# Side-chain recognition between a nanobody and a bacterial antitoxin

The target is the antitoxin Xre/MbcA/ParS-like toxin-binding domain-containing protein of Ferrimonas marina.

Target sequence: MGMAQQQAAVGVLERWGLPPAKAAEVSQGVAEGALGREQRAALILQIDSHLADLFENPDNRFGFMAMPNHNPFFEGRSPLSVISSGLDEDLEGVARRIATLAGQGSGLW

Starting nanobody, numbered sequentially along its chain: QVQLQESGGGLVQAGGSLRLSCAASGSISSDVMWTWYRQAPGKQREWVATMINERRLMYASSVEGRFTLSRDNAKNTVYLQMNSLKPEDTAVYYCNLLQRLEQYWGQGTQVTVSS

Predicted starting complex, target first:
């Protein structure tokens, strides 16, 4: 049930630019995290869905995560480099910012 | 290759208004993200406003209600209308354009708000 979503999330991470082994690691997250693999996959797919709503051009949709972001949360890091830590708070923080950008949340961009 | 040119900065008294422009030369796609940042001396760069195509407009809380971002598609130009200016708005304002996996920056325009 969640296996197809987990594979899709790994695929999205690869399209954003992670090598396959790293994409699998980031999808799984660190062992100490409170989020399960299904919840992490849902957040990754949510980010992709919001980017698809924002950008029609696939280069922007899939490239946005790898580009430096100068808003305060990112401090010049790419969103992809932030979530590559495997930490739940980093994934959740990025997901919230992208949701806010897409008009689906309240908070800081 | 896209180049950005900001203009419209200057010295203004508190409570006054300025309109900044960011004109793009070169080919601009319809799928673009325009952002204004500002940086005061000794401070980190801060986000001011973002427009994605004509689908999304967002402002930092410190400027919401006072600043308005708009676009003239015929001129490939975005405008930042700044009303009710405060000394805290004093900064160099930078335009950023994201399209097709590239980011472009202008050189900046100085805004100085005196009391």
């Amino acid at each position: 049930m969640g296996m197809a979503q987990q594979q899709a999330a790994v695929g999205v991470l690869e399209r954003w630019g992670l090598p396959p082994a790293k994409a699998a690691e980031v999808s799984q997250g660190v062992a100490e995290g409170a989020l399960g693999r299904e919840q992490r996959a849902a957040l990754i797919l949510q980010i992709d869905s919001h980017l698809a709503d924002l950008f029609e051009n696939p280069d922007n949709r899939f490239g946005f995560m790898a580009m430096p972001n100068h808003n305060p949360f990112f401090e010049g890091r790419s969103p992809l480099s932030v979530i590559s830590s495997g930490l739940d708070e980093d994934l959740e923080g990025v997901a919230r910012r992208i949701a806010t950008l897409a008009g689906q949340g309240s908070g800081l961009w | 290759q896209v180049q950005l040119q900001e203009s419209g900065g200057g010295l203004v008294q508190a409570g006054g208004s300025l309109r900044l422009s960011c004109a793009a030369s070169g080919s601009i796609s319809s799928d673009v993200m325009w952002t204004w940042y500002r940086q005061a001396p000794g401070k980190q760069r801060e986000w001011v406003a973002t427009m994605i195509n004509e689908r999304r407009l967002m402002y930092a809380s410190s400027v919401e209600g006072r600043f308005t971002l708009s676009r003239d598609n015929a001129k490939n130009t975005v405008y930042l209308q700044m009303n009710s200016l405060k000394p805290e708005d004093t900064a160099v304002y930078y335009c950023n354009l994201l399209q097709r996996l590239e980011q472009y920056w202008g050189q900046g325009t100085q805004v100085t708000v005196s009391s």

All structures and outcomes here are computed rather than measured, each effect reflecting how a model rates the predicted interface.

Design 1. The binder's CDR2 takes two swaps, I to F at position 52 and N to H at position 53. Predicted binding is sharply reduced. In the starting design, I52 sits against the target's hydrophobic L54, F55 and L101, and N53 hydrogen bonds to the backbone of target L54. The variant cannot be placed reliably, so its contacts are unknown. A phenyl ring may be too bulky for this patch, but its effect cannot be separated from the histidine's. The starting design stays.

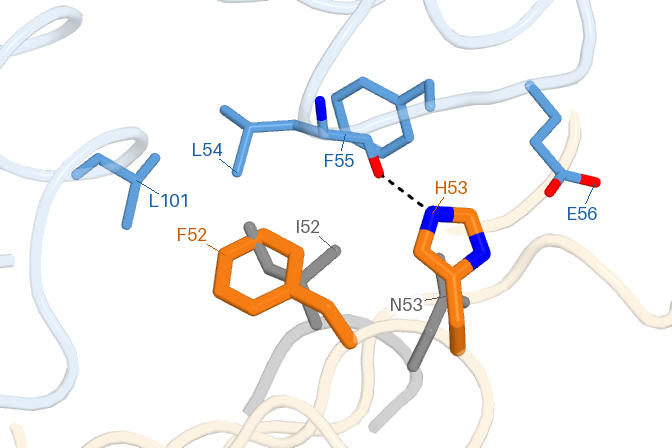
Binder swaps I to F at position 52 and N to H at position 53, with old side chains gray, new ones orange, and target L54, F55, E56 and L101 blue. Here and below, any dashes link polar atoms that lie close in one sampled model; only those that persist from model to model count as bonds in the text.

Design 2. The starting design receives R to K at position 55 in CDR2 and R to G at position 100 in CDR3. The pair is computed to be favorable. Binder R55 forms a salt bridge with target E56 and a hydrogen bond to the D53 backbone, whereas K55 finds no lasting partner in this model. Position 100 bonds to target N60 through its backbone, which glycine does too. Elsewhere, binder S29, L101 and Q103 gain contacts with target N60, M67 and H70, respectively, while binder D31 loses some of its own. Shedding a large side chain may let CDR3 settle differently. With both swaps, this becomes the best design so far.

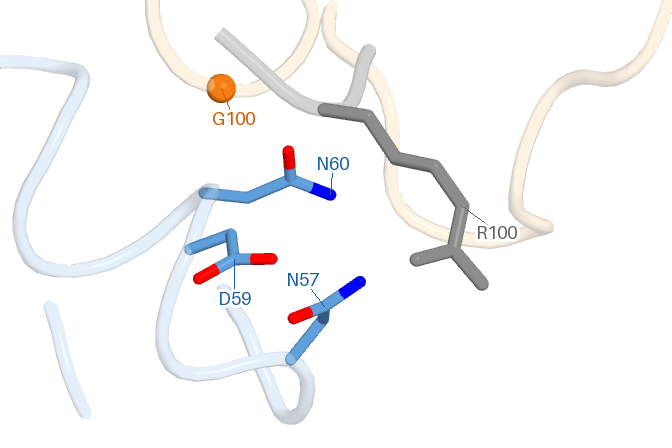
The swap of R to G at binder position 100, beside target N57, D59 and N60.

Design 3. With T to R at position 50 and I to V at position 52, both in CDR2, the binder greatly underperforms in silico. Binder T50 only grazes target L101 and W109, while I52 rests on target L54, F55 and L101. No dependable bound arrangement emerges for the variant. Plausibly, arginine brings a long, charged chain into nonpolar surroundings just as valine withdraws some packing. Neither swap is kept.

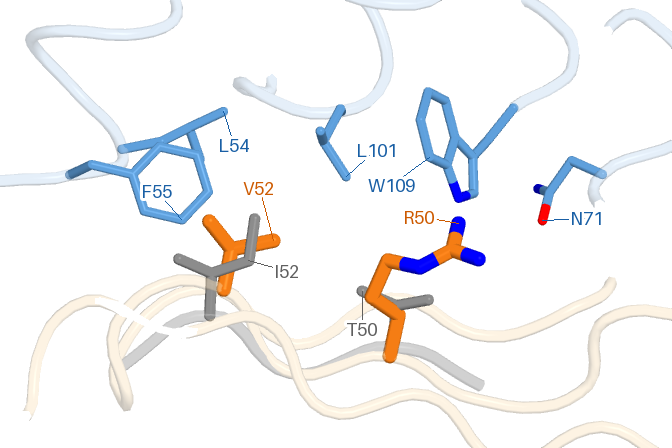
Binder swaps T to R at position 50 and I to V at position 52, laid onto the earlier pose with target L54, F55, L101 and W109.

Design 4. The swaps are D to S at position 31 in CDR1 and L to V at position 98 in CDR3. Predicted binding is greatly reduced. Binder D31 hydrogen bonds to target N60 and to the backbone of E56 and N57, and binder L98 lies against target F64 and M67. Both replacements are shorter and may fail to reach these partners, although the variant's position is too uncertain to show it. Design 2 remains the best design so far.

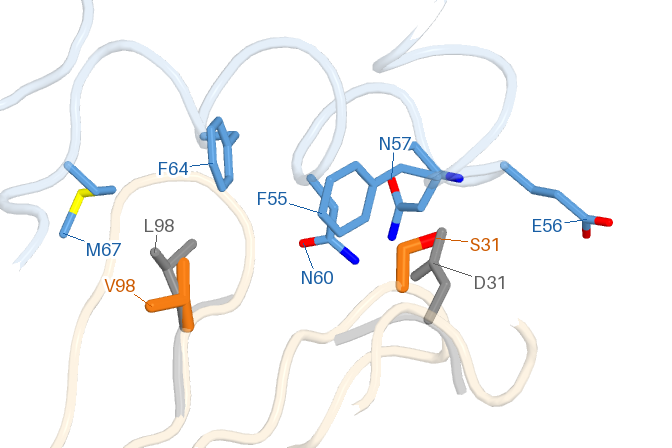
Binder swaps D to S at position 31 and L to V at position 98, overlaid on the earlier pose with target E56, N57, N60, F64 and M67.

Design 5. CDR3 takes Q to Y at position 99 and L to R at position 101. This design outperforms the best design so far in silico. Binder L101 offers only packing, against target G63 and M67. R101 lies along target D59 and F62 and forms a salt bridge with D59, using both its aliphatic stem and its charged tip. Position 99 merely brushes target N60 before and after, so the arginine is the likelier contributor, though it is not tested alone. Both swaps are carried forward.

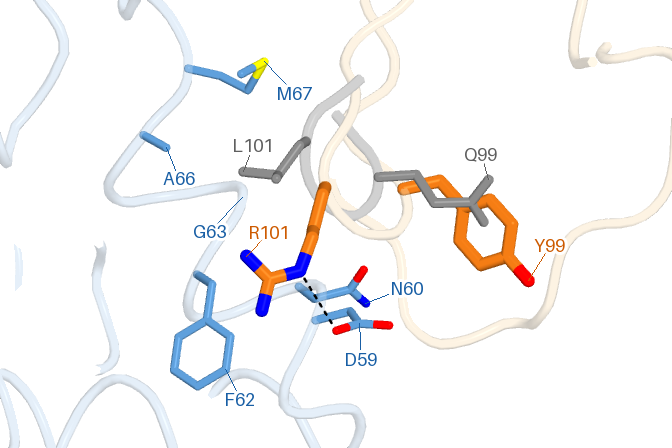
Binder swaps Q to Y at position 99 and L to R at position 101, near target D59, N60, F62, G63 and M67.

Design 6. Swapping R to S at position 101 and Q to E at position 103 is computed to be strongly unfavorable. Serine hydrogen bonds to the backbone of target D59 but gives up the salt bridge and the packing against F62. Binder Q103 rests on target M67 and bonds to the P68 backbone, whereas E103 hardly meets either. This fits the chemistry: an amide can donate a hydrogen bond to a backbone carbonyl, and a carboxylate cannot. Both swaps are dropped.

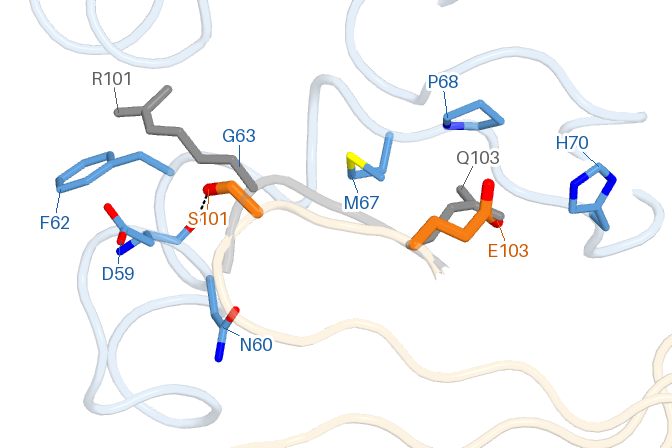
Binder swaps R to S at position 101 and Q to E at position 103, with target D59, F62, M67, P68 and H70.

Design 7. The binder receives V to T at position 32 in CDR1 and N to S at position 53 in CDR2. Predicted binding is essentially unchanged. Position 32 is marginal to the interface with either residue. Serine loses the hydrogen bond from N53 to the target's L54 backbone, while binder K55 and R56 gain packing against L54. That bond therefore appears dispensable or readily offset. Design 5 remains the best design so far.

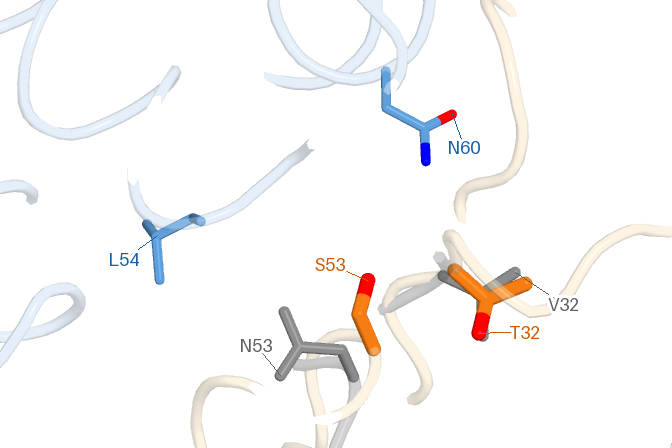
Binder swaps V to T at position 32 and N to S at position 53, beside target L54 and N60.

Design 8. With R to K at position 56 and M to S at position 58, both in CDR2, predicted binding is reduced. Binder R56 hydrogen bonds to the backbone of target T100 and L101, whereas K56 leans on target L54 instead. Positive charge alone apparently does not reproduce the guanidinium group's bonding. Binder M58 covers target L101 and W109, but the small serine only skims W109. Either loss could matter, and neither swap is kept.

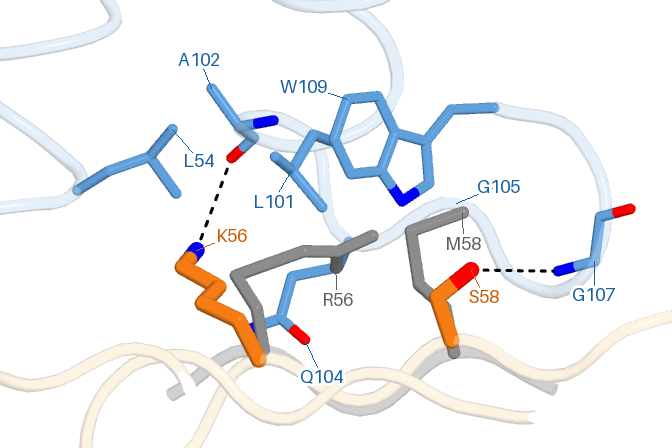
Binder swaps R to K at position 56 and M to S at position 58, with target L54, L101, A102 and W109.

Design 9. CDR3 receives L to D at position 98 and Y to R at position 99. The design underperforms by a wide margin in silico. Binder L98 nestles against target G63, F64 and M67, while Y99 has little contact. The variant has no reliable placement, but a carboxylate on this nonpolar surface would be expected to lose its water without gaining a partner. The pair is discarded.

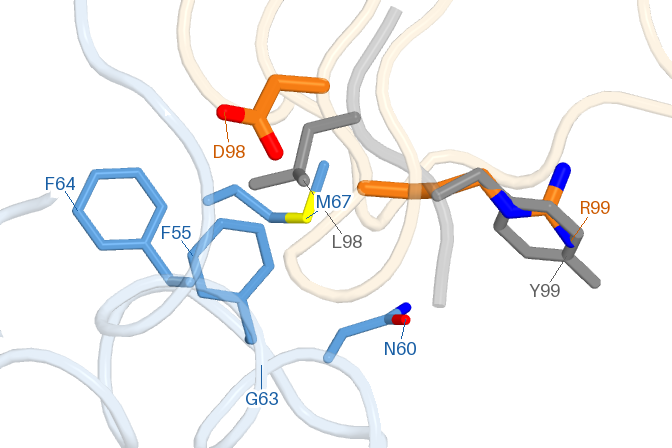
Binder swaps L to D at position 98 and Y to R at position 99, near target N60, G63, F64 and M67.

Design 10. CDR2 takes T to I at position 50 and N to G at position 53. Predicted binding is improved. Where T50 scarcely reaches target W109, the larger, nonpolar I50 packs against both W109 and L101. Glycine gives up the bond to the target's L54 backbone, a loss also tolerated in design 7, and binder W47 loses contact with target N71. Fuller hydrophobic packing is a reasonable explanation, although glycine's flexibility may contribute. This becomes the best design so far.

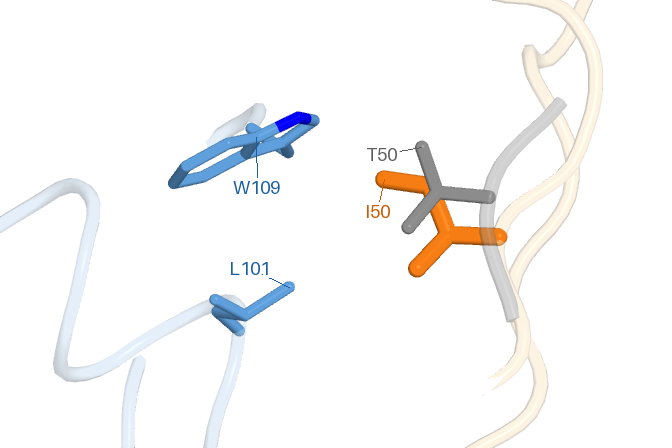
The swap of T to I at binder position 50, beside target L101 and W109.

Design 11. The swaps M to S at position 58 and G to R at position 100 are computed to be strongly unfavorable. Serine again forfeits the packing against target L101 and W109. R100 keeps the backbone bond to target N60 and adds contact with D59. In CDR2, however, K55 loses the bond it has by now acquired to the target's D53 backbone, and R56 trades its bonds to target T100 and L101 for the A102 backbone. The disturbance seems to spread beyond the swapped positions, and design 10 stands.

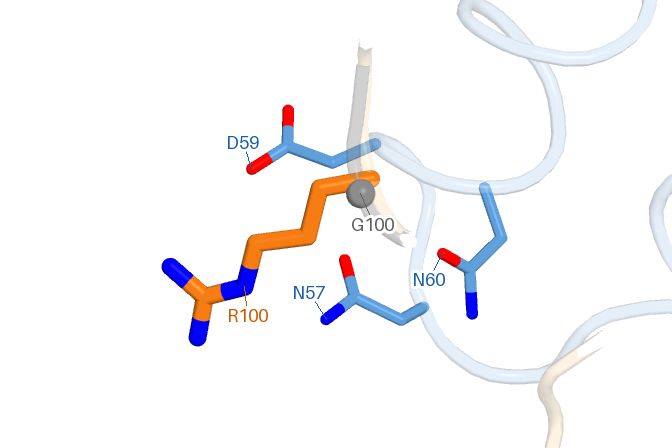
The swap of G to R at binder position 100, with target N57, D59 and N60.

Design 12. With D to I at position 31 and R to Y at position 101, predicted binding is sharply reduced. Isoleucine's side chain cannot make the hydrogen bonds of D31 to target E56, N57 and N60, and tyrosine has no positive charge to pair with target D59. These explanations rest on chemistry alone, since the modelled complex is too uncertain to read. Neither swap is kept.

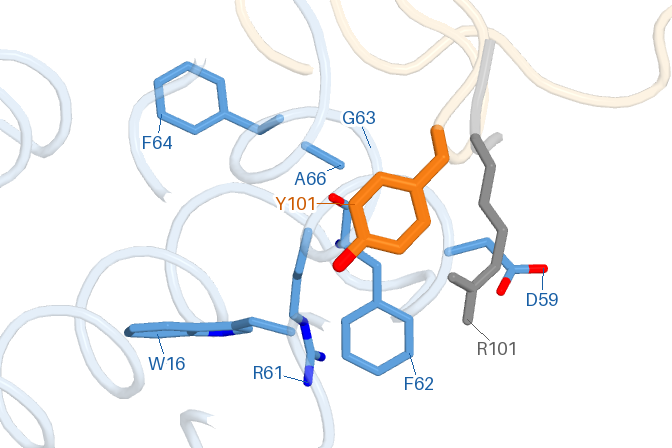
The swap of R to Y at binder position 101, laid onto the earlier pose with target D59, R61, F62 and G63.

Design 13. The swaps G to R at position 100 and R to L at position 101 restore the starting residues at both sites. The result greatly underperforms in silico. Leucine touches target D59 and G63 but supplies neither the salt bridge nor the contact with F62. Binder D31 also loses a hydrogen bond to target N60, and binder L98 leaves target G63. The result agrees with designs 2 and 5 in favoring G100 and R101, which stay, without showing which matters more.

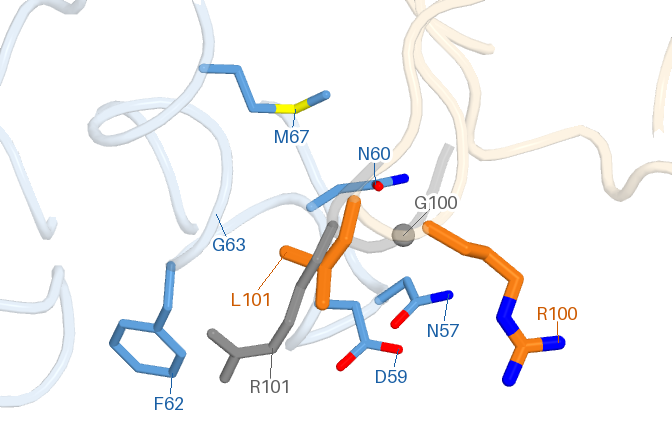
Binder swaps G to R at position 100 and R to L at position 101, near target D59, N60, F62 and G63.

Design 14. CDR3 takes L to V at position 98 and R to L at position 101. Predicted binding is greatly reduced. Leucine at position 98 spans target G63, F64 and M67, whereas valine only grazes M67, suggesting that reach matters as well as hydrophobicity. The new leucine at position 101 makes only glancing contacts, and the salt bridge to target D59 is gone. Both swaps are dropped.

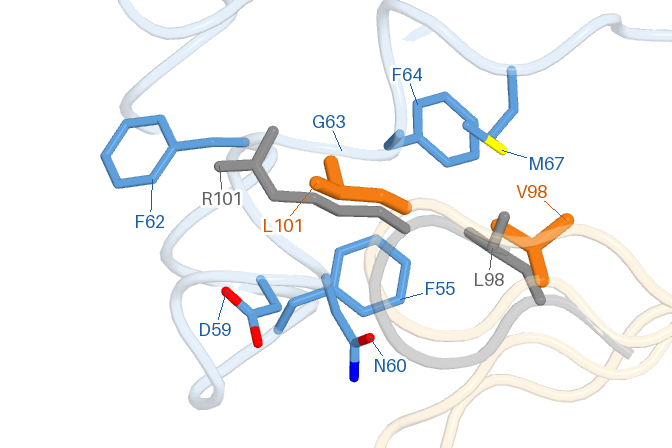
Binder swaps L to V at position 98 and R to L at position 101, with target D59, F62, G63, F64 and M67.

Design 15. Combining D to G at position 31 with R to P at position 56 is computed to be highly unfavorable. Glycine retains only the bond from its backbone to target N60. Proline has no donor to offer the backbone of target T100 and L101 and makes no lasting contact. Binder L57 moves against target L101, which apparently cannot make up for the hydrogen bonds lost from both loops. The pair is discarded.

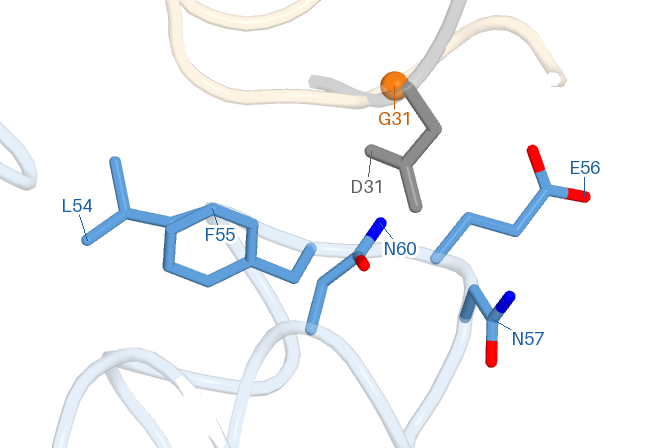
The swap of D to G at binder position 31, beside target F55, E56, N57 and N60.

Design 16. With D to Y at position 31 and Y to L at position 99, the binder underperforms in silico. Y31 lies against target E56 but lacks the aspartate's hydrogen bonds, and position 99 stays at the fringe of target N60. The drop is less severe than in the other designs that replace D31. The ring may offer some compensation, or the accompanying swap may simply cost less. Neither swap is kept.

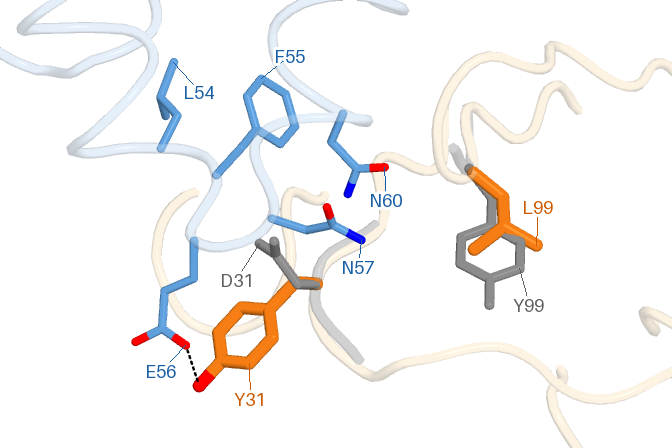
Binder swaps D to Y at position 31 and Y to L at position 99, near target F55, E56, N57 and N60.

Design 17. CDR3 receives E to Q at position 102 and Q to Y at position 103. Predicted binding is reduced. Position 102 hardly meets target M67 in either form. Y103 preserves packing against M67 but loses the bond to the target's P68 backbone, suggesting that packing alone is insufficient here. Binder D31 also loses a bond to target N60, and binder L98 parts from M67. Design 10 remains the best design so far.

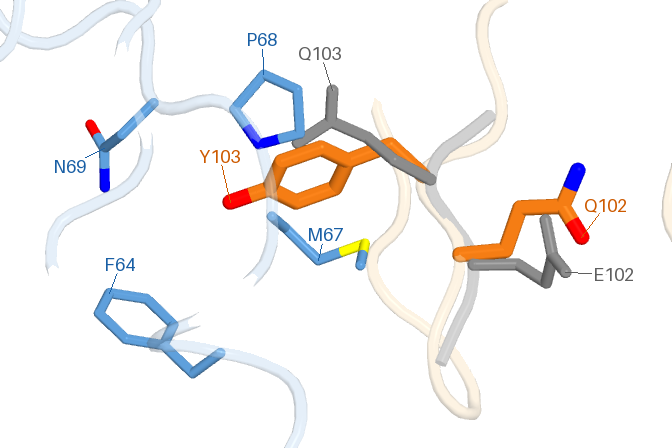
Binder swaps E to Q at position 102 and Q to Y at position 103, with target F64, M67, P68 and N69.

Design 18. The swaps K to L at position 55 and G to A at position 100 are computed to be strongly unfavorable. Leucine cannot replace lysine's hydrogen bond to the target's D53 backbone. Alanine keeps the backbone bond to target N60, yet binder L98 loses its packing against target G63, as does binder R56 against target L101. Even a methyl group may constrain CDR3, but these modest contact changes do not fully explain so large a drop. Both swaps are dropped.

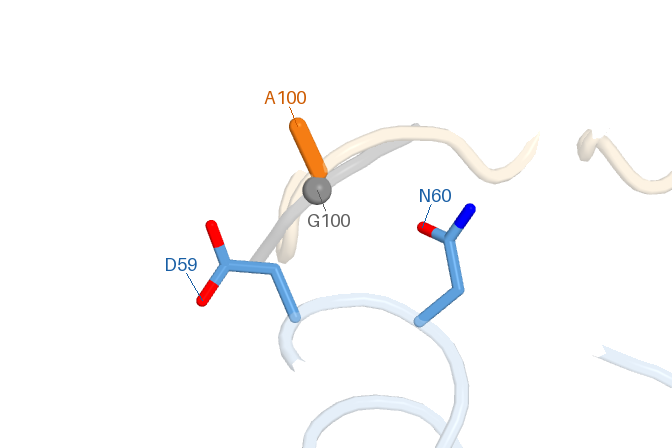
The swap of G to A at binder position 100, beside target D59 and N60.

The overall best is design 10, which carries I50, G53, K55, Y99, G100 and R101. Its interface is modelled with confidence, and its predicted binding is greatly improved over the start.

Final sequence: QVQLQESGGGLVQAGGSLRLSCAASGSISSDVMWTWYRQAPGKQREWVAIMIGEKRLMYASSVEGRFTLSRDNAKNTVYLQMNSLKPEDTAVYYCNLLYGREQYWGQGTQVTVSS

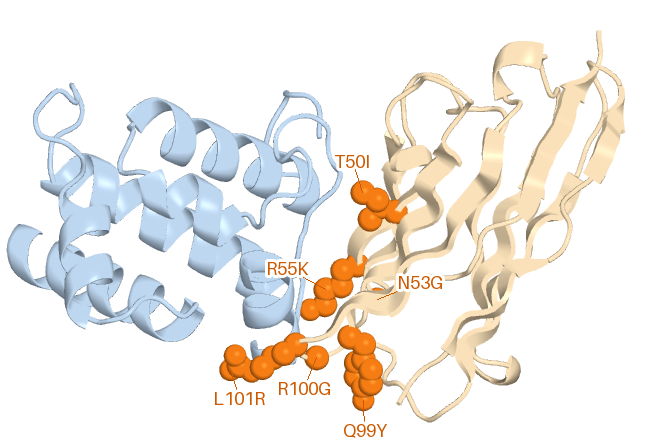
The whole final complex, with the target pale blue, the binder pale orange and the side chains that differ from the start as orange spheres.

Against this target, the predictions favor nonpolar side chains sized to their patches. Binder I50 and M58 cover target L101 and W109, binder I52 meets L54, F55 and L101, and binder L98 spans G63, F64 and M67. The binder's M33, Y37, W47 and W105 add packing, though no swap tests them.

Around this core, the predictions favor specific polar partners: aspartate at position 31 for target E56, N57 and N60, arginine at 56 for the T100 and L101 backbone, arginine at 101 for D59, and glutamine at 103 for the P68 backbone. Lysine at 55 and glycine at 100 are favored together, while positions 32, 53 and 99 appear less demanding. Because the swaps come in pairs, each single-position preference is an inference. On that basis, the predictions argue against shortening the hydrophobic side chains, putting charge at position 50 or 98, adding bulk at 52 or 100, or removing the groups that bond to the target's backbone and to D59.